Client: One glutamate stands out on this target, UPF0305 protein DK846_10100 from Methanospirillum: it sits in a loop at the edge of a largely greasy helical surface. The binder facing it is an 88-residue minibinder. These are the two chains.
Target: MTDRSLLSRIRQEIENLTPYIATCKEAVDTNSGKPPSVISQLSRYNYQTMLEILNQETDSDVSVEKGRENAMREALHSYLMQYAPGEKDLAGYITAISLYLTFYAKRPLHPPDLVTDDFRIEKRDDEYYCTGKNRYLHDEPSLCRFCVCKPYIPE
Starting binder: LIKSLEDFGLTIEKKAKEKNMGKIEPHIFYSVLNAYYPKGYKVLKEASKTKDKKKKEEYGKQAEELVEEFFERMEKGERERERERERQ

The two are predicted to dock like this:
């Protein structure tokens, strides 16, 4: 049973992040020209996702199992406390984006066109396959277990 | 010396390979890295506003310190997770 939609809860949680979001926009807008770094491509994906969260005109009533949402929030909290303690704005920003991508938009946590040494995502029809998920699916704290990507399978 | 936001991102990528950071779960690594992109932007924006070579070098050093801080946090987080797995 949900009192408010997922999108509504996410929007409320980021109300005080407007200055941080503005800085993220400026950083993304500054990088141009040469082959972009992985960080710049990821930052752009996250910022574009934030724009969707803020500008979504239709609030679909997405049914989210409360246990899965809470588990993902707990995993994010744990990771950010270990690796980025005190980064309060980052925590809110990444949590909102991650929940939206996973439960609302049903899109990968990382850009599908991004190729790194760590993983690759391929879109096949309306589904995504990720080599990173093959490595991390069984790691319980991993966010890969929430991501909509399926484990990669060669065609 | 880091001179631009693009150099900042590429420097981090190079060091991540040198330090074998592919062991860290990618979403954690890139999420924390995403905190450092706007931090690098703020420093390097100030560097772009001045023609004073000494001031530009000082901002470049500040950007390098942000890179070092990022990797120190990633390494500390990895040590803490390893201890947690050993306690279980």
């Amino acid at each position: 049973m949900t009192d408010r939609s997922l999108l509504s809860r996410i929007r409320q949680e980021i109300e005080n992040l407007t200055p941080y979001i503005a800085t993220c926009k400026e950083a993304v807008d500054t990088n141009s020209g040469k082959p972009p770094s992985v960080i710049s491509q990821l930052s752009r994906y996250n910022y574009q996702t934030m724009l969707e969260i803020l500008n979504q005109e239709t609030d679909s009533d997405v049914s989210v199992e409360k246990g899965r949402e809470n588990a993902m929030r707990e995993a994010l909290h744990s990771y950010l406390m270990q690796y980025a303690p005190g980064e309060k704005d980052l925590a809110g920003y990444i949590t909102a984006i991650s929940l939206y991508l996973t439960f609302y938009a049903k899109r990968p946590l990382h850009p599908p066109d991004l190729v790194t040494d760590d993983f690759r995502i391929e879109k096949r029809d309306d589904e995504y396959y990720c080599t990173g998920k093959n490595r991390y699916l069984h790691d319980e704290p991993s966010l890969c277990r929430f991501c909509v990507c399926k484990p990669y399978i060669p065609e | 010396l880091i001179k631009s936001l693009e150099d900042f991102g590429l420097t981090i990528e190079k060091k991540a390979k040198e330090k074998n950071m592919g062991k860290i779960e990618p979403h954690i690594f890139y999420s924390v890295l995403n905190a450092y992109y706007p931090k690098g932007y703020k420093v390097l924006k100030e560097a772009s506003k001045t023609k004073d070579k000494k001031k530009k070098e000082e901002y470049g050093k500040q950007a390098e310190e942000l890179v070092e801080e990022f990797f120190e946090r990633m390494e500390k987080g990895e040590r803490e997770r390893e201890r947690e797995r050993e306690r279980q």
How does the binder meet that glutamate?

Consultant: The glutamate is the target's Glu87, and two basic binder residues reach it with salt bridges: Lys39 on helix 2 and Arg73 on helix 3. Helix 2 fills the middle of the interface, with Tyr37 against the target's Ala27 and Ile39 and Ile28 against its Tyr79 and Tyr83. Helix 1 runs along the target's Ser37 and Val38. Nobody has measured binding here; the structures and the effects of mutations alike come from a structure prediction model.

Client: Start with N34E, in the middle of helix 2. Asn34 lies against the target's Ile94. Could this mutation weaken the interaction?

Consultant: Unlikely; it is predicted to strengthen it, so N34E joins the incumbent. Glu34 still meets Ile94, and adds a hydrogen bond to the target's Ser43 and contacts with Leu90 and Tyr93. The likely reason is reach: glutamate is longer than asparagine and keeps a polar end for the serine.

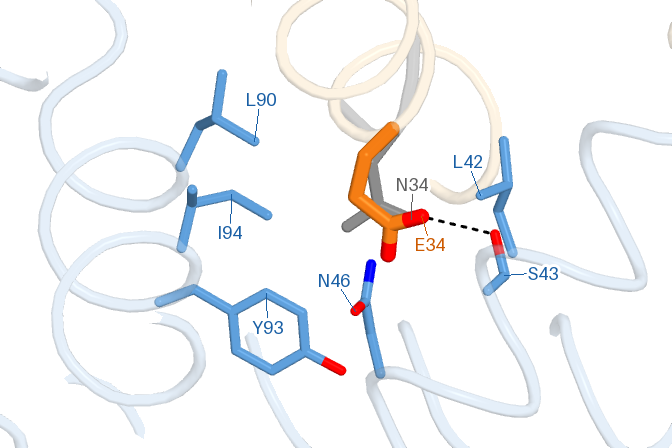
Close-up of N34E, with the old side chain in gray, the new one in orange and target residues including Ser43, Leu90, Tyr93 and Ile94 in blue. The close-ups each come from a single predicted structure, whose polar contacts are dashed; the text goes by what most predictions agree on, which may be fewer bonds.

Client: Next door is L33S. Leu33 rests against the target's Ile39. Beneficial, detrimental or neutral?

Consultant: Detrimental, by prediction, and the incumbent stays. Ser33 still meets Ile39, but a small polar side chain probably suits that greasy neighbor less well than leucine does. Glu34 also loses its contacts with Leu90 and Tyr93.

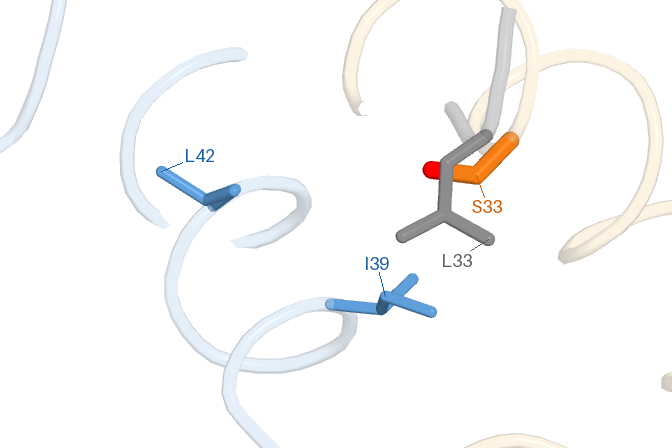
Close-up of L33S, with the target's Ile39 and Leu42.

Client: Now a triple mutant: L5F on helix 1, E25Q in the loop before helix 2, and A35S on helix 2. Leu5 touches the target's Ala27, Glu25 hydrogen-bonds to Ser142 and also lies against Tyr136, and Ala35 meets Leu90. Is this mutant worse than the incumbent?

Consultant: Yes, it is predicted to be worse, and it is dropped. Phe5 gains a contact with the target's Asn31, and Ser35 still meets Leu90. Gln25 stays beside Tyr136 and Ser142 but no longer hydrogen-bonds to the serine. That loss may contribute, though the three mutations can't be separated.

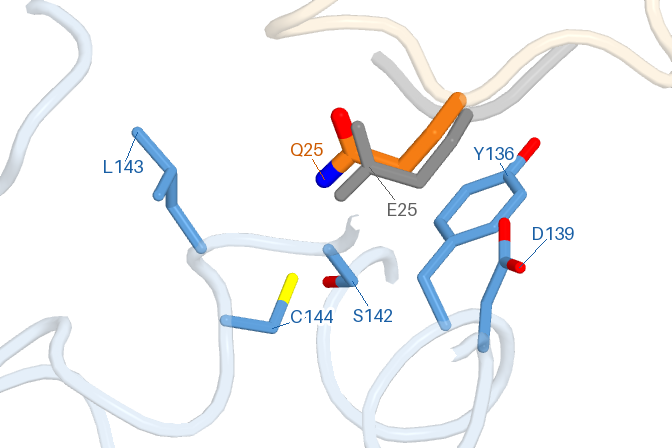
Close-up of E25Q, with target residues including Tyr136, Ser142 and Leu143.

Client: I24K is a single mutation in the same loop. Ile24 is only marginally near the target's Tyr136. Does the mutant still hold on as well as before?

Consultant: No, it is predicted to hold on far less well, so the incumbent is unchanged. Lys24 sits no closer to Tyr136 than the isoleucine did. The visible losses are at neighboring Glu25, which gives up its contacts with Ser142, and at Glu13, which leaves Ser37. Swapping a greasy side chain for a charged one may disturb the loop, but the contacts don't fully explain so large a drop.

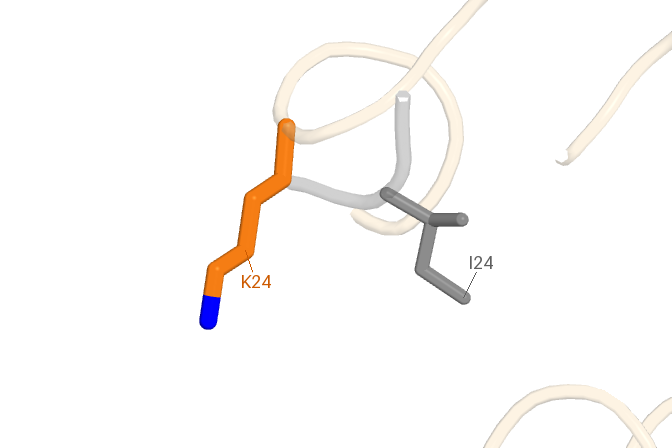
Close-up of I24K, where no target residue is close enough to be drawn.

Client: Back on helix 2, a double mutant: A35H and P38I. Ala35 touches the target's Leu90, and Pro38 lies against Tyr20 and Cys24. Could the pair weaken the interaction?

Consultant: Unlikely; the pair is predicted to strengthen it, and both mutations are carried forward. His35 keeps Leu90 and adds hydrogen bonds to the target's Tyr20 and Glu87. Ile38 meets Thr23 and Cys24. Histidine's polar ring probably helps beside the glutamate, but the pair was only seen together, so the gain can't be assigned to either.

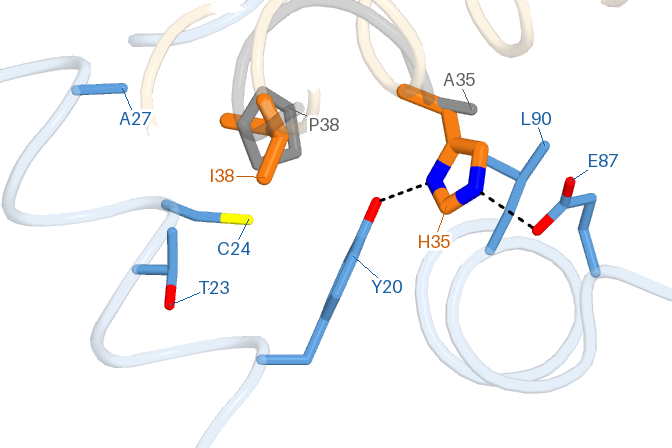
Close-up of A35H and P38I, with target residues including Tyr20, Thr23, Cys24, Glu87 and Leu90.

Client: The next mutant combines S31E, Y36R and R81L. Ser31 touches the target's Ile94, and Tyr36 is only loosely near Glu87. Arg81, on helix 3, has a salt bridge with Asp139, a hydrogen bond to Gln82, and contacts with Tyr79, Tyr83 and Pro141. Which label fits?

Consultant: Detrimental, and strongly so in the prediction; none of the three is kept. Glu31 gains a hydrogen bond to the target's Asn46, while Arg36 comes no closer to Glu87. Leu81 retains only Pro141. Leucine has no charge to offer Asp139, a plausible part of the drop, though not one this mutant isolates.

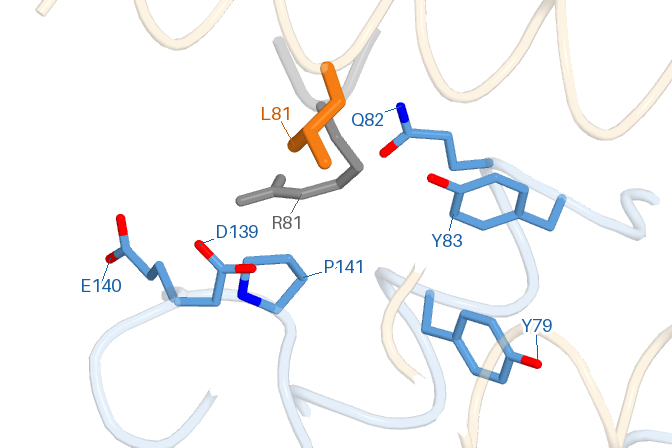
Close-up of R81L, with target residues including Tyr79, Gln82, Tyr83, Asp139 and Pro141.

Client: Arg81 changes again in R81I, alongside K42H on helix 2 and E80T on helix 3. Lys42 touches the target's Thr23, and Glu80 touches Gln82. Is this mutant worse than the incumbent?

Consultant: Yes, worse by prediction, and the incumbent stands. His42 and Thr80 keep their neighbors. Ile81 still lies against Tyr79, Gln82 and Tyr83, but the salt bridge and the hydrogen bond are gone. Losing the positive charge beside Asp139 is again a reasonable suspect, again in mixed company.

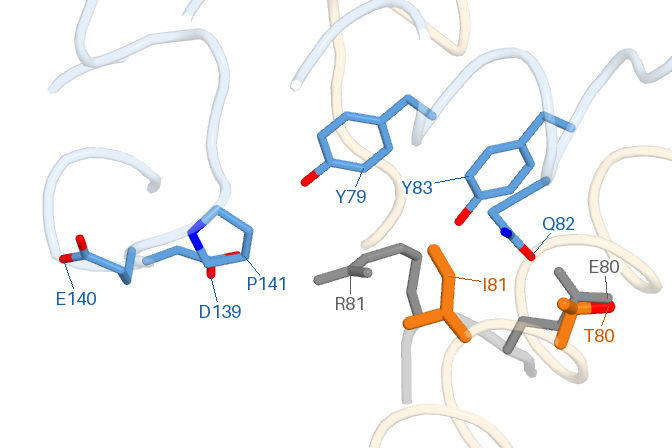
Close-up of R81I and E80T, with target residues including Tyr79, Gln82, Tyr83 and Asp139.

Client: G22D is a lone loop mutation. Gly22 offers only a hydrogen bond from its backbone to the target's Tyr136. Does the mutant hold on as well as before?

Consultant: Just as well, according to the prediction, so there is no reason to replace the incumbent. Asp22 keeps the backbone hydrogen bond and adds a salt bridge with the target's Arg135. The new charge pair seems to be worth little overall, perhaps because Arg81 loses its contact with Pro141.

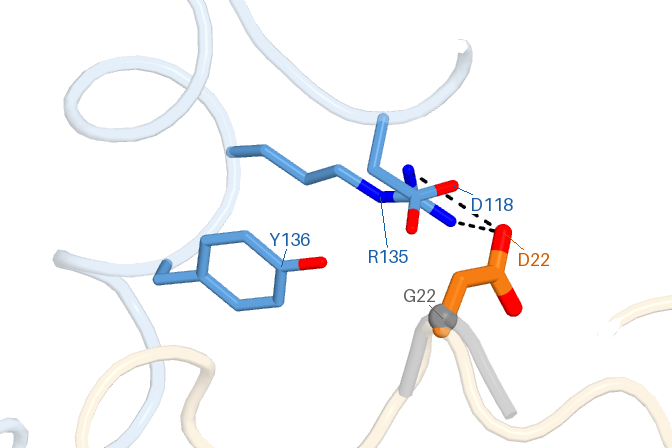
Close-up of G22D, with the target's Asp118, Arg135 and Tyr136.

Client: K23L is beside it. Lys23 makes only slight contact with the target's Tyr136. Could losing the charge weaken the interaction?

Consultant: Unlikely; binding is expected to stay similar, and the incumbent is retained. Leu23 is just as peripheral as the lysine. With so little contact either way, the side chain probably has little to contribute.

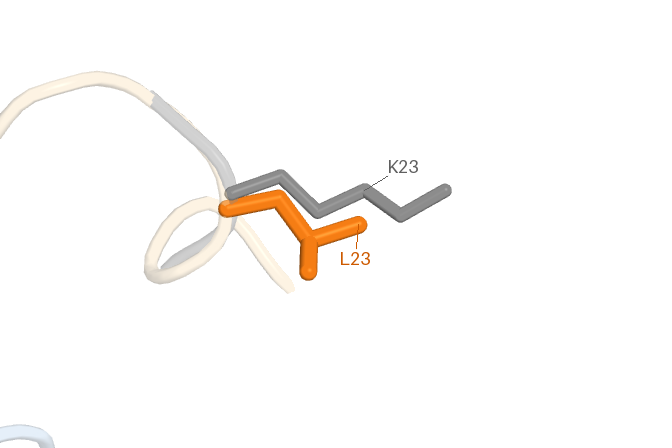
Close-up of K23L, where no target residue is close enough to be drawn.

Client: Now E25V with H27K. Glu25 hydrogen-bonds to the target's Ser142 and to the backbone of Leu143. His27, early in helix 2, hydrogen-bonds to Ser98 and lies against Leu109 and Leu143. Which label?

Consultant: Detrimental, by prediction, and both mutations are left out. Val25 touches Asp139, Pro141 and Ser142 but its side chain cannot hydrogen-bond. Lys27 keeps Leu143 and meets His110, without the bond to Ser98. The lost polar contacts probably matter, though the two positions can't be ranked.

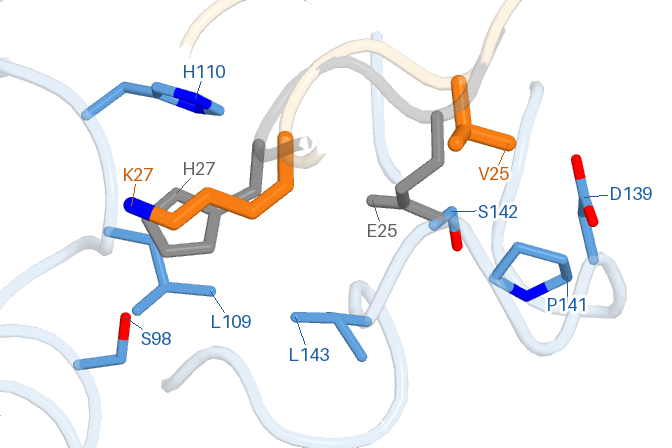
Close-up of H27K and E25V, with target residues including Ser98, Leu109, Ser142 and Leu143.

Client: Another triple: Y41M and K45H toward the end of helix 2, and E84W on helix 3. Tyr41 hydrogen-bonds to the target's Glu26 and touches Thr23 and Ala27, Lys45 has a salt bridge with Glu26, and Glu84 hydrogen-bonds to Gln82. Is the mutant worse?

Consultant: No, they're predicted to be comparable, and the incumbent stays. Met41 still touches Glu26 and Ala27, His45 has no lasting contact, and Trp84 moves onto Pro141. Arg81 trades its salt bridge with Asp139 for hydrogen bonds to Ser78 and Tyr79. Those new contacts may offset the losses at Glu26.

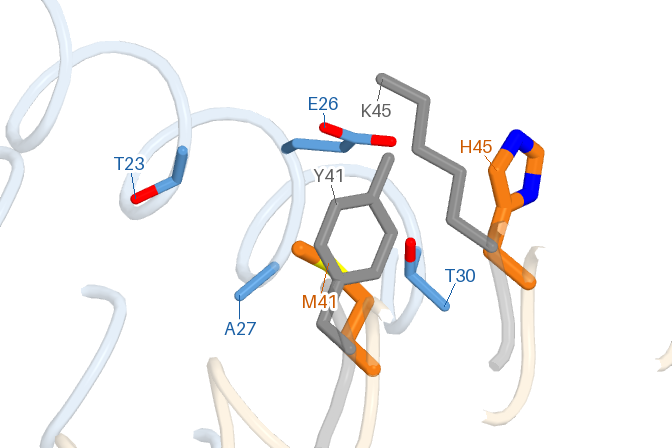
Close-up of Y41M and K45H, with the target's Thr23, Glu26, Ala27 and Thr30.

Client: Three greasy-contact positions change together: I24A, I28V and Y37I. Ile24 now touches the target's Tyr83, Ile28 lies against Tyr79 and Tyr83, and Tyr37 hydrogen-bonds to Asn31 and rests on Ile39. Does the mutant hold on as well?

Consultant: No, less well in the prediction, so the incumbent is kept. Val28 keeps both tyrosines, but Ala24 nearly loses Tyr83. Ile37 cannot make the hydrogen bond to Asn31 and only grazes Ile39. Smaller or less polar side chains probably leave contacts unfilled, with the blame shared.

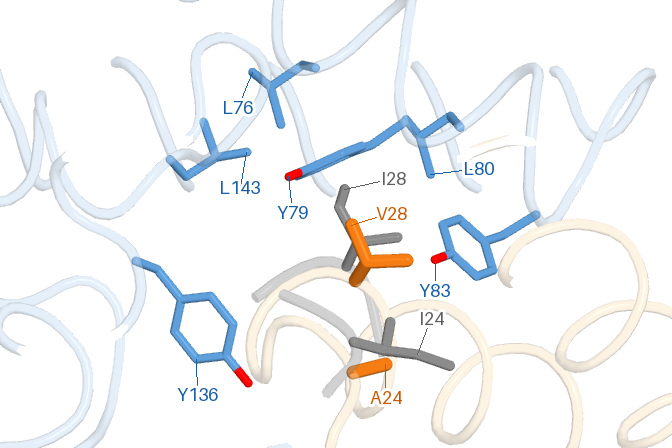
Close-up of I28V and I24A, with target residues including Tyr79, Leu80, Tyr83 and Tyr136.

Client: Next, E6D and E13L on helix 1 with I38V on helix 2. Glu6 is marginally near the target's Lys34, Glu13 is loosely near Ser37, Val38 and Ile39, and Ile38 lies against Thr23 and Cys24. Could this weaken binding?

Consultant: Unlikely; it is predicted to stay similar, and the incumbent is not replaced. Asp6 forms a salt bridge with Lys34, Leu13 settles on Ile39, and Val38 keeps both neighbors. Valine resembles isoleucine in being greasy and branched, which may be why that contact survives.

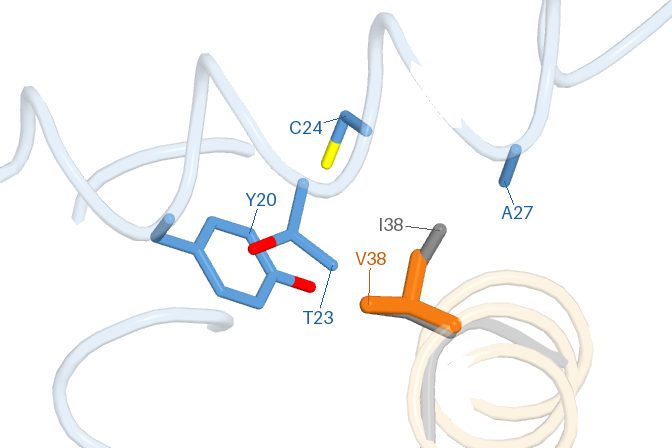
Close-up of I38V, with the target's Tyr20, Thr23, Cys24 and Ala27.

Client: P26F, H27W and K39N all fall on helix 2. Pro26 touches the target's Phe119 and Tyr136, His27 has its Ser98 hydrogen bond and leucine contacts, and Lys39 has the salt bridge with Glu87. Beneficial, detrimental or neutral?

Consultant: Neutral, by prediction, and the incumbent remains. Phe26 spreads onto Leu42, His110 and Asp118. Trp27 keeps the bond to Ser98 and adds Leu76, Tyr79 and Ile94. Asn39 loses Glu87. The larger aromatic surfaces may compensate for the missing charge pair.

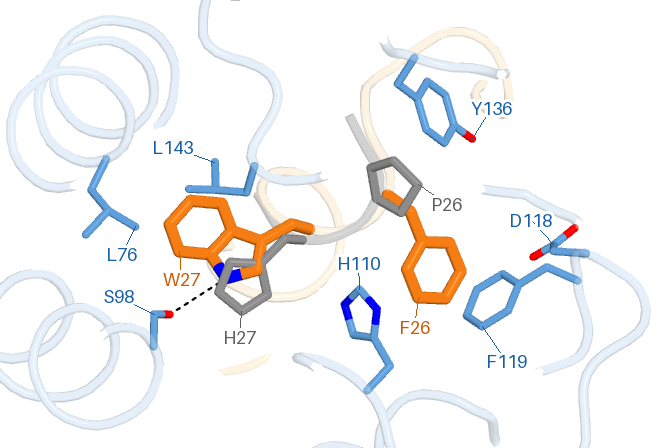
Close-up of H27W and P26F, with target residues including Leu76, Ser98, His110, Phe119 and Tyr136.

Client: Now S4D, G9A and L33A. Ser4 and Gly9 have no steady contact with the target, and Leu33 lies against Ile39. Is this mutant worse than the incumbent?

Consultant: No, it's predicted to be better, and all three mutations are adopted. Asp4 still touches nothing, Ala9 reaches Ile39, and Ala33 stays against it. Nearby, Glu6 gains hydrogen bonds to Asn31 and the backbone of Ser37. Alanine also favors a helix more than glycine does, which may help at position 9, but the three are not separated.

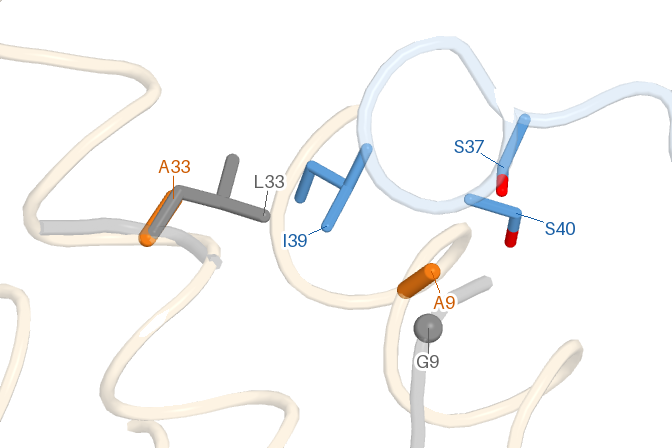
Close-up of L33A and G9A, with the target's Ser37, Ile39 and Ser40.

Client: So which design stands at the end?

Consultant: This last mutant is the overall best, predicted to be far better than the start. It carries S4D, G9A, L33A, N34E, A35H and P38I.
Final binder: LIKDLEDFALTIEKKAKEKNMGKIEPHIFYSVAEHYYIKGYKVLKEASKTKDKKKKEEYGKQAEELVEEFFERMEKGERERERERERQ

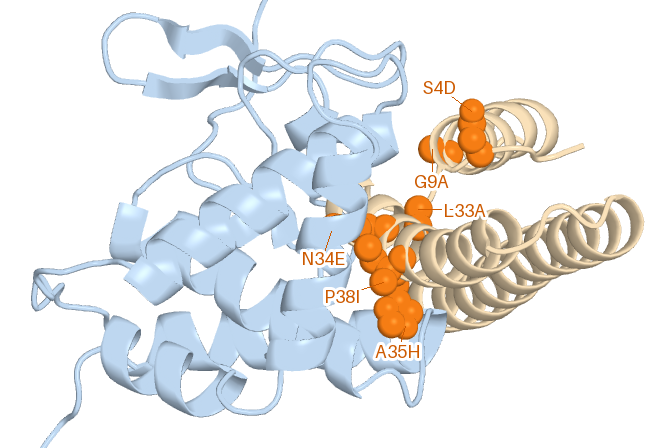
The whole final complex, with the target in pale blue, the binder in pale orange and the side chains that differ from the start as orange spheres.

Client: What does this target want from a binder?

Consultant: The predictions favor a helix 2 that mixes greasy and polar side chains. Position 34 has the cleanest evidence: glutamate alone improves on asparagine, near the target's Ser43 and Asn46. Position 33, against Ile39, disfavors serine and accepts alanine, at least alongside S4D and G9A. Histidine at 35 and isoleucine at 38 look good as a pair, by Glu87 and Cys24.

Around the edge, keep a greasy residue at 24, where lysine alone is strongly disfavored. Glutamate at 25 and arginine at 81 are worth keeping for the target's Ser142 and Asp139; every replacement fares worse, though always in combination. Tyr37 deserves similar, equally tentative, protection. Position 27 seems to tolerate tryptophan better than lysine, with other changes present in both cases.

Positions 22 and 23 look permissive. Losing the salt bridges from 39 or 45 need not hurt when other contacts change too. Avoid placing charge in greasy spots, or giving up a polar partner merely to gain bulk.